Student: The target is the NTF2 domain of a putative G3BP-like protein from Schizosaccharomyces pombe: IGWMFVQEYYTYLNKEPNRLHCFYTKKSTLIHGDEGESISLCHGQQEIHNKILDLDFQNCKVLISNVDSLASSNGGIVIQVLGEMSNKGKLSRKFAQTFFLAEQPNGYFVLNDIFRF

The starting antibody Fv, numbered sequentially along each chain, is: VH: QVQLQQSGPRLVRPSQTLSLTCAISGDSISITYRVWSWIRQSPSRGLEWLGRTVYKSSWRNDYAVSVKSRITVNPDTSRNQFTLQLNSVTPEDTALYYCARAEKEGPVMTGYFFGYWGQGTLVTVSS VL: QSALTQPASVSGSPGQSITISCTGTSSDVEDIDGVNWYQQHPDKAPKVLLYELDRRPSGVSSRFSGSKSGNTASLTISGLQAEDQADYHCSSYDDDDRSVFGGGTKLTVL

Co-folded model of the target and the binder:
């Protein structure tokens, strides 16, 4: 699940960023920003969708250097991704992204998402 | 090709138990994360989701609040089928009953829709 | 108490475009991006037309499109044809990922 999710997530970020919010629910939370930046938490699929649109991913290329996946409480999965991304053809920037996947009857969804450059 | 074939009685008396069966071909009820549901339809309430069963390390069931005290959905892996049992029926339970399989775009993507439906069974509850 | 409200009926003439609305209450169905649309002809099971607001399964005509404005999703049928005469149902999800359906809309092609 872990590496398969990561591959799918960044493929959508690259090819269909307007659909990325479909990994989240109304219960989900997201933080996205630079190291040390003071940021408000996005809560729910609609705020997350709006945030993702504001990030304006255009031909964003992602190079993943590490994926770690740990089983957690109640069938959840903690995933940490280290990598670099280049958006709009700009210079690549290193990032860390941590996901918590919670169970649904039909699979999983991203309950928590923390992204920092 | 996935097909869902329903069977069961079409007339049930008030206070008795309504029992319907959905037989599956072209798929297996035992496959993890396949969600098998019952939905009914009446002129007064339209389509109404009743409940589901899914295998996830064990069988997990979930039911609509309106019928939760009276409903059971049972998988039968040996016959590749699942059943609906609705206890203590009243004339308000008269409806066209469907079984269905939920479809999901990917294992982590949210949302699902019912892509495969049984043929429907009209059940009348009257004296 | 329907969590999703649809008009009881709509009508149109062949070649016209028509729209069917689906409006959620704010608490359980505020995620209108998760709306699915089903078409149901007489004596048939429902058939999915659109899922996740605007995604079209293989084999469904591009005449069917979906959109939203605020807490209202809309199904638009362009180039109306006689075979489009049917019942149309929207659905979404409650907080526990259970399906909820609208009351249904009967489309009459004049």
């Amino acid at each position: 699940i872990g590496w398969m999710f990561v591959q799918e997530y960044y493929t959508y970020l690259n090819k269909e960023p307007n659909r990325l919010h479909c990994f989240y629910t109304k219960k989900s939370t997201l933080i996205h920003g630079d190291e040390g930046e003071s940021i408000s938490l996005c809560h729910g699929q609609q705020e997350i969708h709006n945030k993702i649109l504001d990030l304006d991913f255009q031909n964003c290329k992602v190079l993943i250097s590490n994926v770690d996946s740990l089983a957690s409480s109640n069938g959840g999965i903690v995933i940490q991704v280290l990598g670099e991304m280049s958006n709009k053809g700009k210079l690549s920037r290193k990032f860390a992204q941590t996901f918590f996947l919670a169970e649904q009857p039909n699979g999983y969804f991203v309950l928590n998402d923390i992204f920092r450059f | 090709q996935v097909q869902l074939q329903q069977s069961g009685p079409r007339l049930v008396r008030p206070s008795q138990t309504l029992s319907l069966t959905c037989a599956i071909s072209g798929d297996s009820i035992s496959i993890t994360y396949r969600v098998w549901s019952w939905i009914r339809q009446s002129p007064s309430r339209g389509l109404e989701w009743l409940g589901r069963t899914v295998y996830k390390s064990s069988w997990r069931n979930d039911y609509a609040v309106s019928v939760k005290s009276r409903i059971t959905v049972n998988p039968d892996t040996s016959r590749n089928q699942f059943t609906l049992q609705l206890n203590s029926v009243t004339p308000e339970d008269t409806a066209l009953y469907y079984c269905a399989r939920a479809e999901k775009e990917g294992p982590v993507m949210t949302g699902y829709f019912f892509g495969y439906w049984g043929q429907g069974t009209l059940v009348t509850v009257s004296s | 108490q329907s969590a999703l409200t649809q008009p009881a009926s709509v009508s149109g003439s062949p070649g016209q475009s028509i729209t069917i609305s689906c409006t959620g209450t704010s608490s359980d169905v505020e995620d209108i991006d998760g709306v699915n649309w089903y078409q149901q002809h007489p004596d048939k099971a429902p058939k999915v037309l659109l899922y996740e607001l605007d995604r079209r399964p293989s084999g469904v005509s591009s005449r069917f499109s979906g959109s939203k404005s605020g807490n209202t999703a809309s199904l638009t049928i362009s180039g109306l044809q006689a075979e489009d005469q049917a019942d149309y149902h929207c659905s979404s999800y409650d907080d526990d990922d259970r399906s909820v359906f609208g009351g249904g809309t009967k489309l009459t092609v004049l």

All structures and binding effects here come from computation rather than measurement.

The first candidate is H:G106R/H:P107E/H:T110V/L:D31N, where H: and L: mark the heavy and light chains, and target residues go unprefixed. True or false: it outperforms the starting baseline.

Tutor: False, the two are predicted to tie. H:Arg106 reaches much farther than glycine, forming a salt bridge with Glu8 and a hydrogen bond with Tyr12. H:Glu107 adds packing against Ile1, H:Val110 against Phe23 and L:Asn31 against Lys26. However, H:Lys56 and H:Glu105 lose hydrogen bonds, which may offset the gains. The baseline stays.

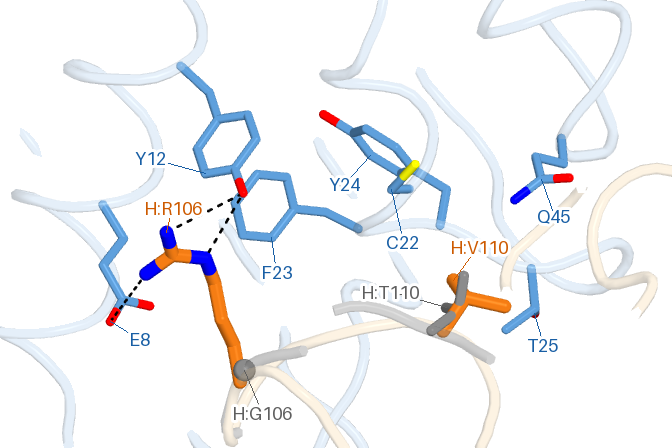
H:T110V and H:G106R are shown with old side chains in gray, new ones in orange and target residues, including Glu8, Tyr12 and Phe23, in blue. Throughout, dashed lines are the polar contacts of just the one model drawn; some don't hold up in repeat predictions, and the text doesn't count them.

Student: How does H:K104Y/H:M109V/L:E30Y/L:D33L bind compared with the baseline?

Tutor: About equally in the model, so it is set aside. H:Tyr104 lacks lysine's hydrogen bond to Gln104, though the backbone of H:Val109 gains one. That shorter side chain misses Tyr12, which methionine reaches. L:Leu33 trades a hydrogen bond with His21 for packing against His21 and His49.

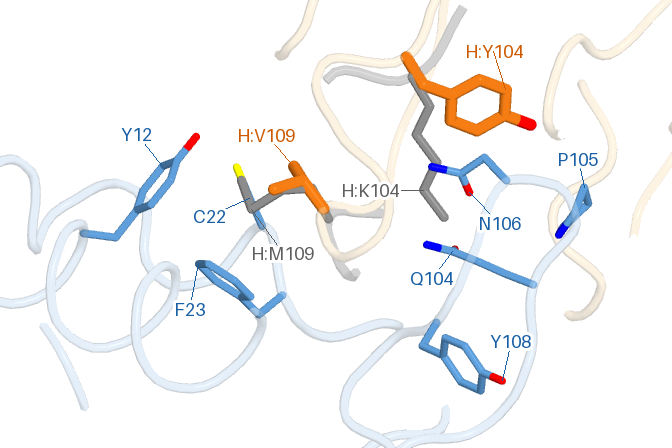
H:M109V and H:K104Y appear with target Tyr12, Phe23, Gln104 and Asn106.

Student: What is the expected outcome of H:I29V/H:Y33G/H:T110V/L:D31N?

Tutor: Predicted binding improves, making this the baseline. H:Val110 gives up threonine's side-chain hydrogen bond to Cys22, keeps the backbone one and adds Phe23, plausibly a good neighbor for a nonpolar group. L:Asn31 hydrogen-bonds to Gln45, which aspartate only grazes. H:Gly33 sheds tyrosine's packing against Asn106 and Gly107. No edit earns sole credit, especially since H:T110V/L:D31N also appears in the first tie.

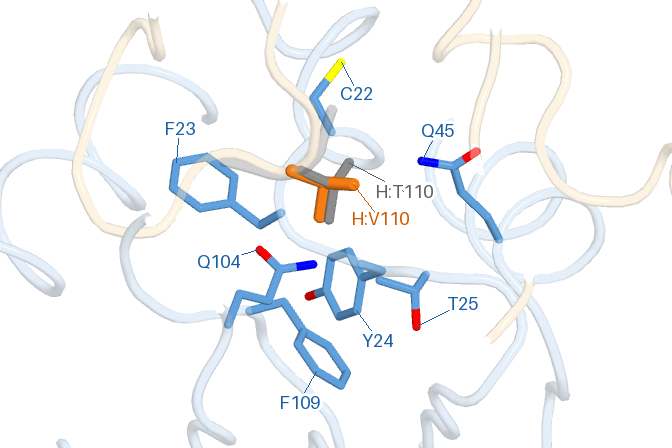
H:T110V appears with target Cys22, Phe23, Tyr24 and Thr25.

Student: Does the antibody bind better with H:V35H/H:V110W/L:E52D/L:R55Y?

Tutor: No, it is predicted to be far worse. No reliable pose emerges to show why. The baseline keeps H:Val35 against Pro105 and Asn106, H:Val110 against Cys22 through Thr25, and the salt bridge from L:Arg55 to Glu16, which tyrosine cannot form.

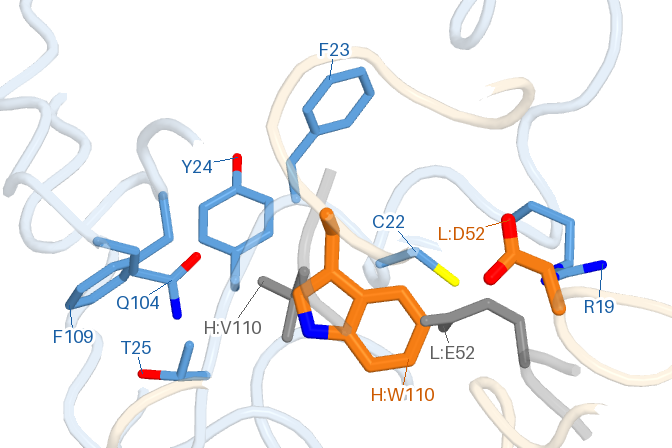
H:V110W and L:E52D appear with target Arg19, Cys22 and Phe23.

Student: True or false: H:V29I/H:G33Y/H:V110P beats the baseline.

Tutor: False, the prediction is that it probably underperforms. Two edits restore starting residues, with H:Tyr33 meeting Asn106 again. H:Pro110 loses valine's backbone hydrogen bond to Cys22 and its packing against Tyr24 and Thr25. Proline has no backbone NH to donate, which may matter here.

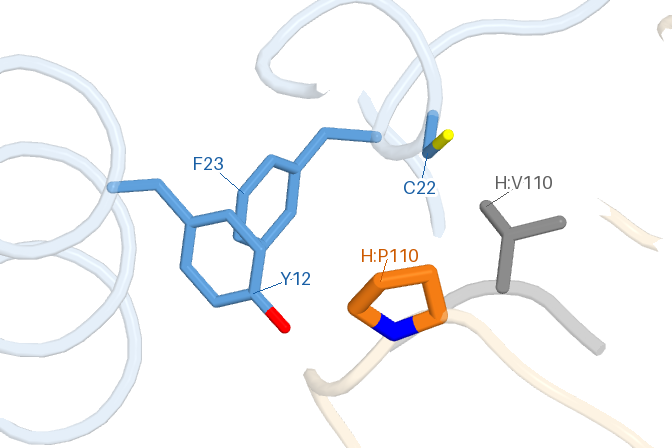
H:V110P appears with target Tyr12, Cys22 and Phe23, the old binder laid onto the new pose.

Student: Describe how H:K104R/H:G115A/L:D96V compares.

Tutor: Its computed binding is far weaker, and the model cannot place it with confidence. In the baseline, H:Lys104 hydrogen-bonds to Gln104, H:Gly115 has no stable contact and L:Asp96 just brushes Lys27. These contacts do not explain so large a drop.

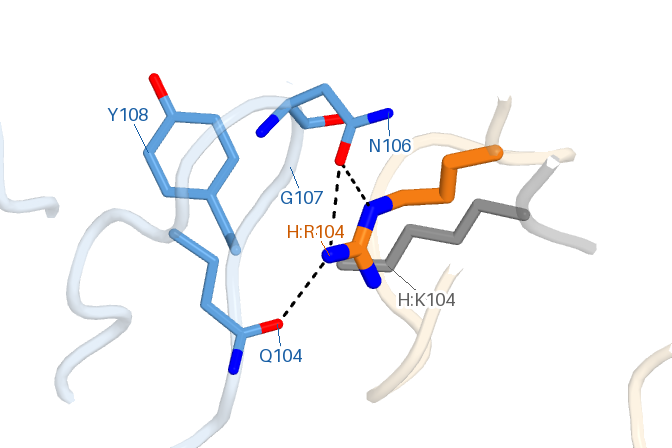
H:K104R appears with target Gln104, Asn106, Gly107 and Tyr108.

Student: What should I expect from H:K56W/H:R60H/H:M109W/H:V110W?

Tutor: Greatly impaired predicted binding, with no dependable pose. The edits remove H:Lys56 and H:Arg60, both salt-bridged to Glu103, and put adjacent tryptophans where methionine and valine lie against Cys22 and Phe23. Lost charge pairing and crowding are both possible causes.

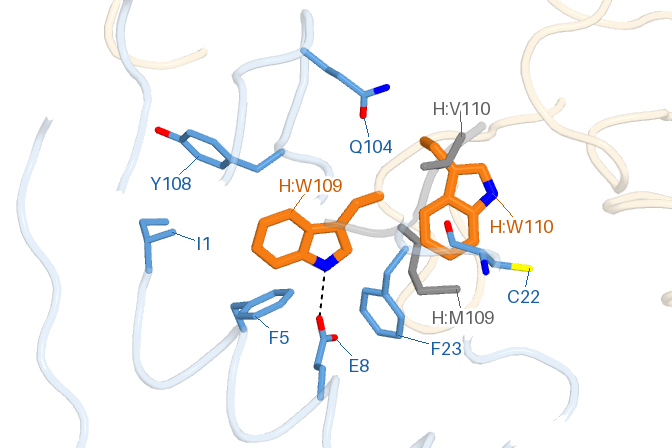
H:M109W and H:V110W appear with target Phe5, Cys22, Phe23 and Tyr108.

Student: Is binding better with H:V110Y/L:E30Y/L:E52W/L:D97S?

Tutor: No, probably worse, according to the model. H:Tyr110 keeps the backbone bond to Cys22 but rests against Thr25 and Phe109, and both it and H:Val108 lose Phe23. L:Tyr30 drops glutamate's contact with Lys26. New packing by L:Trp52 against Tyr12, Arg19 and Cys22 apparently does not compensate.

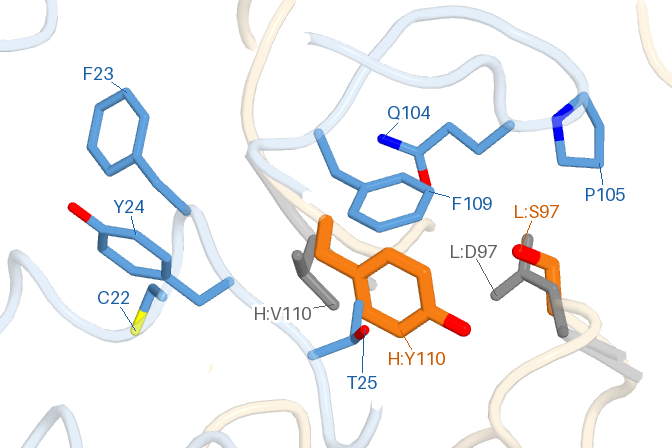
H:V110Y and L:D97S appear with target Cys22, Thr25, Pro105 and Phe109.

Student: True or false: H:K104H/L:E30K/L:E52D outperforms the baseline.

Tutor: False, it is predicted to underperform. L:Lys30 leaves Lys26 for Thr25 and Gln45, perhaps through charge repulsion, and H:His104 bonds to the Asn106 backbone instead of Gln104. L:Asp52 gains a salt bridge with Arg19, but the pose shifts, losing the bridge from H:Lys56 to Glu103 and the backbone bond from H:Pro107 to Tyr108. A local gain can come with distant losses.

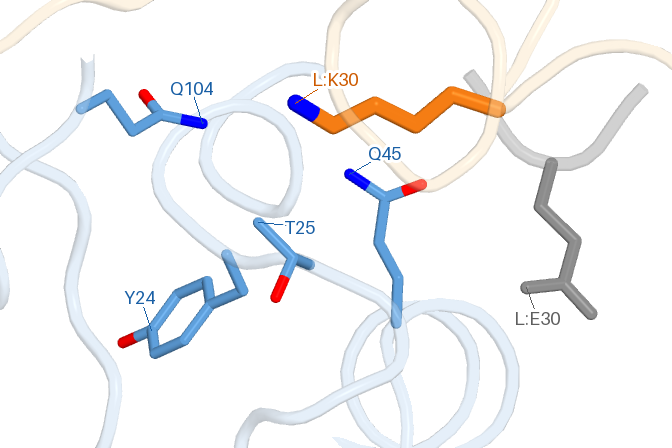
L:E30K appears with target Tyr24, Thr25 and Gln45, the old binder laid onto the new pose.

Student: How does H:V54T/H:V110P/L:N31D bind?

Tutor: More weakly than the baseline, as modelled. Proline again forfeits the backbone bond to Cys22, although it gains one to Gln104. H:Thr54 hardly reaches Pro105, where valine packs, and L:Asp31 gives up the Gln45 hydrogen bond. Any of these losses could contribute.

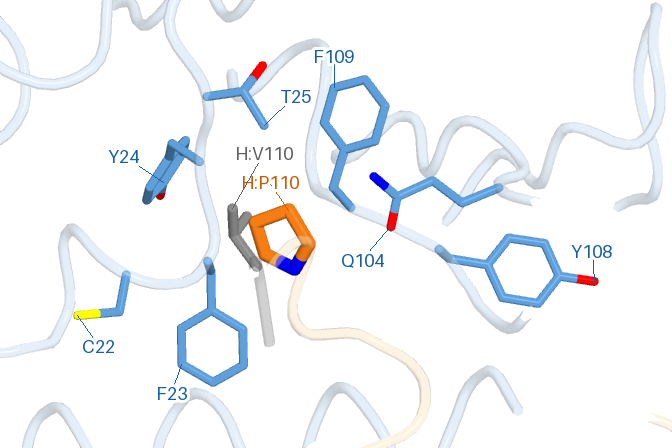
H:V110P appears with target Cys22, Phe23, Thr25 and Gln104.

Student: What is the outlook for H:K104R/H:P107E/L:D97T?

Tutor: Binding is expected to be impaired. H:Arg104 hydrogen-bonds to Asn106 rather than Gln104, H:Glu107 keeps the backbone bond to Tyr108, and L:Thr97 moves from Pro105 to Gln104. The cost may lie farther along the heavy-chain loop, where H:Val110 loses packing against Cys22, Phe23 and Tyr24.

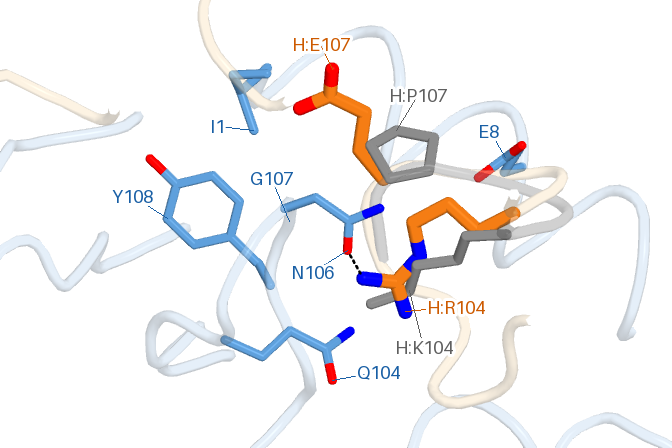
H:K104R and H:P107E appear with target Ile1, Gln104, Asn106 and Tyr108.

Student: Does H:V110W/L:E30S/L:D97Y improve binding?

Tutor: No, the prediction is about the same, so the baseline stays. H:Trp110 preserves the backbone bond to Cys22 but loses Phe23. L:Tyr97 adds a hydrogen bond to Gln104, while L:Ser30 scarcely meets Lys26. Tryptophan evidently can fit at H:110, so it cannot simply be blamed for the earlier large drops.

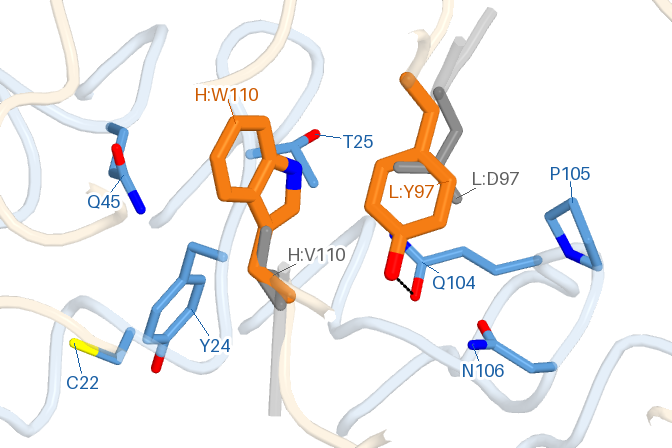
H:V110W and L:D97Y appear with target Cys22, Tyr24, Gln104 and Pro105.

Student: True or false: H:K104R/H:P107E/L:D94E does better than the baseline.

Tutor: False, its predicted binding is worse. Neither residue at L:94 holds a target contact. H:Arg104 again switches its hydrogen bond to Asn106, while H:Met109 loses Tyr12 and H:Val110 loses Phe23. The recurrence suggests that H:K104R/H:P107E unsettles this baseline's loop packing, without separating the two edits.

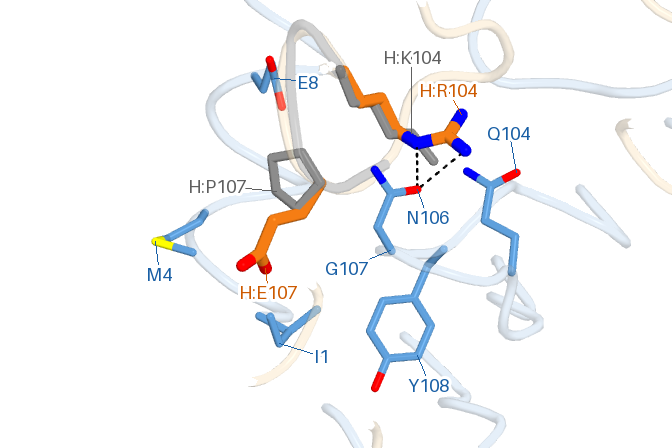
H:K104R and H:P107E appear with target Met4, Gln104, Asn106 and Tyr108.

Student: Describe the binding of H:V54W/H:G106R/L:Y93F.

Tutor: It is predicted to bind more tightly and becomes the baseline. Where glycine has no lasting contact, H:Arg106 lies against Glu8 and Tyr12 and hydrogen-bonds to the latter. A long, positive side chain plausibly suits this acidic, aromatic patch, although the same edit also figures in the first tie. H:Trp54 covers Pro105 as valine does, and L:93 remains off the interface. Some packing by H:Val108 and H:Val110 is lost.

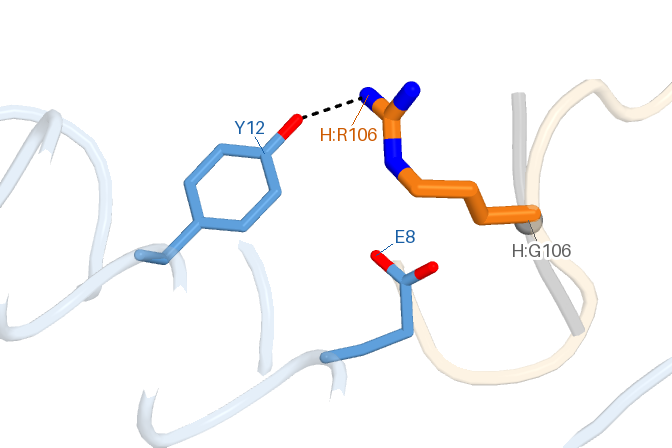
H:G106R appears with target Glu8 and Tyr12.

Student: What outcome is expected for H:K104R/H:M109Y/L:I32L?

Tutor: Slightly improved predicted binding, and the edits are carried forward. H:Tyr109 retains methionine's contacts with Tyr12, Cys22 and Phe23, a largely aromatic setting that may suit a ring, and its backbone adds bonds to Gln104 and Tyr108. H:Arg104 exchanges the Gln104 hydrogen bond for bonds to the Pro105 and Asn106 backbones, so this arginine is tolerated in some settings. L:32 makes no stable contact before or after.

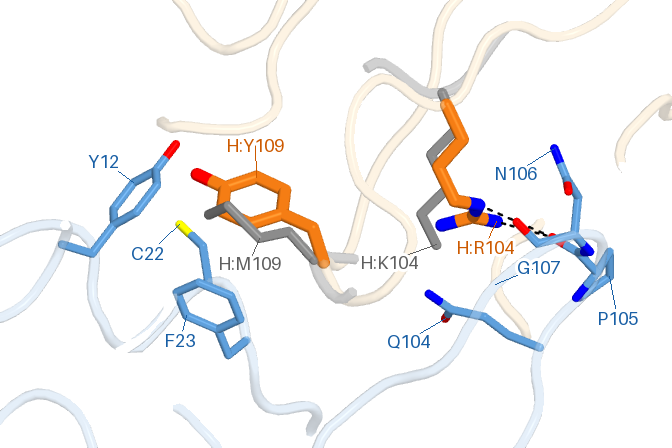
H:M109Y and H:K104R appear with target Tyr12, Phe23, Gln104 and Asn106.

Student: Does the antibody bind better with H:S58R/H:P107E/L:G34N?

Tutor: No, computed binding is about the same, and the edits are not kept. H:Glu107 retains Ile1 and the backbone bond to Tyr108 but loses proline's contact with Met4. The other edited positions stay off the target. Salt bridges to Glu8, Arg19 and Lys26 disappear, perhaps balanced by new contacts from H:Arg104 and L:Glu30.

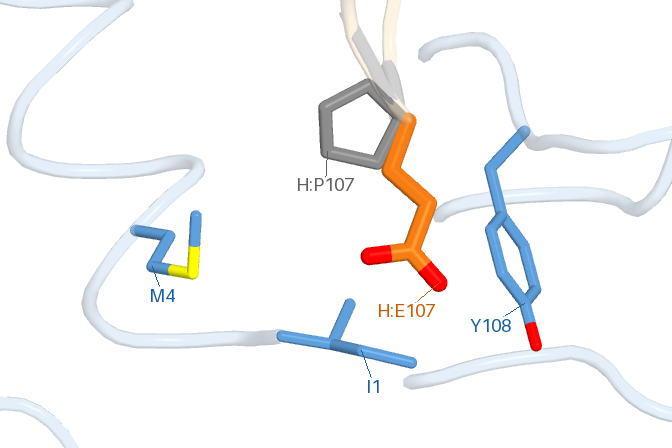
H:P107E appears with target Ile1, Met4 and Tyr108.

Student: Which design is best overall?

Tutor: The one combining H:I29V/H:Y33G/H:T110V/L:D31N, H:V54W/H:G106R/L:Y93F and H:K104R/H:M109Y/L:I32L. It is predicted to bind far better than the start, with moderate confidence in its interface.

Its sequence is: VH: QVQLQQSGPRLVRPSQTLSLTCAISGDSVSITGRVWSWIRQSPSRGLEWLGRTWYKSSWRNDYAVSVKSRITVNPDTSRNQFTLQLNSVTPEDTALYYCARAERERPVYVGYFFGYWGQGTLVTVSS VL: QSALTQPASVSGSPGQSITISCTGTSSDVENLDGVNWYQQHPDKAPKVLLYELDRRPSGVSSRFSGSKSGNTASLTISGLQAEDQADYHCSSFDDDDRSVFGGGTKLTVL

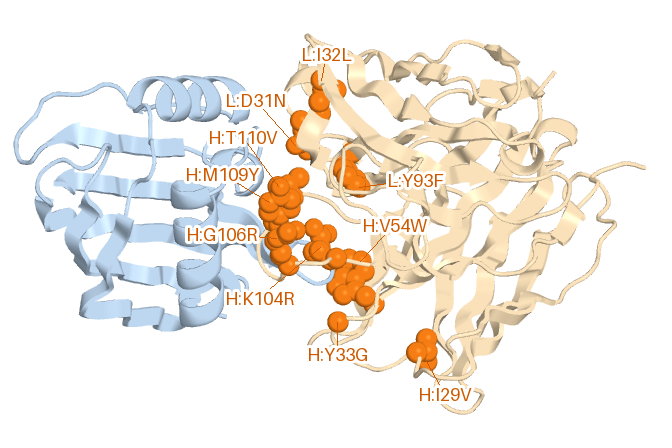
The final complex shows the target in pale blue and the binder in pale orange, with side chains that differ from the start as orange spheres.

Student: What does this target want from a binder?

Tutor: The predictions favor an interface centered on the third heavy-chain binding loop, CDR-H3. Its backbone bonds to Tyr108 through H:Pro107 and H:Tyr109, and to Cys22 through H:Val110. Its side chains there are nonpolar or aromatic: H:Pro107 meets Ile1 and Met4, H:Val108 meets Phe5, Leu101 and Phe109, and H:Tyr109 meets Tyr12 and Phe23. Long, positive hydrogen-bond donors are favored at H:106, beside Glu8, and at H:104, beside Gln104 through Asn106.

Around that core, they favor packing against Pro105, a neutral amide at L:31 for Gln45, and complementary charges: H:Lys56 and H:Arg60 for Glu103, L:Asp33 and L:Asp54 for Arg19, L:Arg55 for Glu16, and L:Asp95 for Lys26.

Because the edits come in groups, the cautions are inferences. The predictions lean against proline at H:110, glutamate at H:107, adjacent tryptophans at H:109 and H:110, and removing the positive partners of Glu103.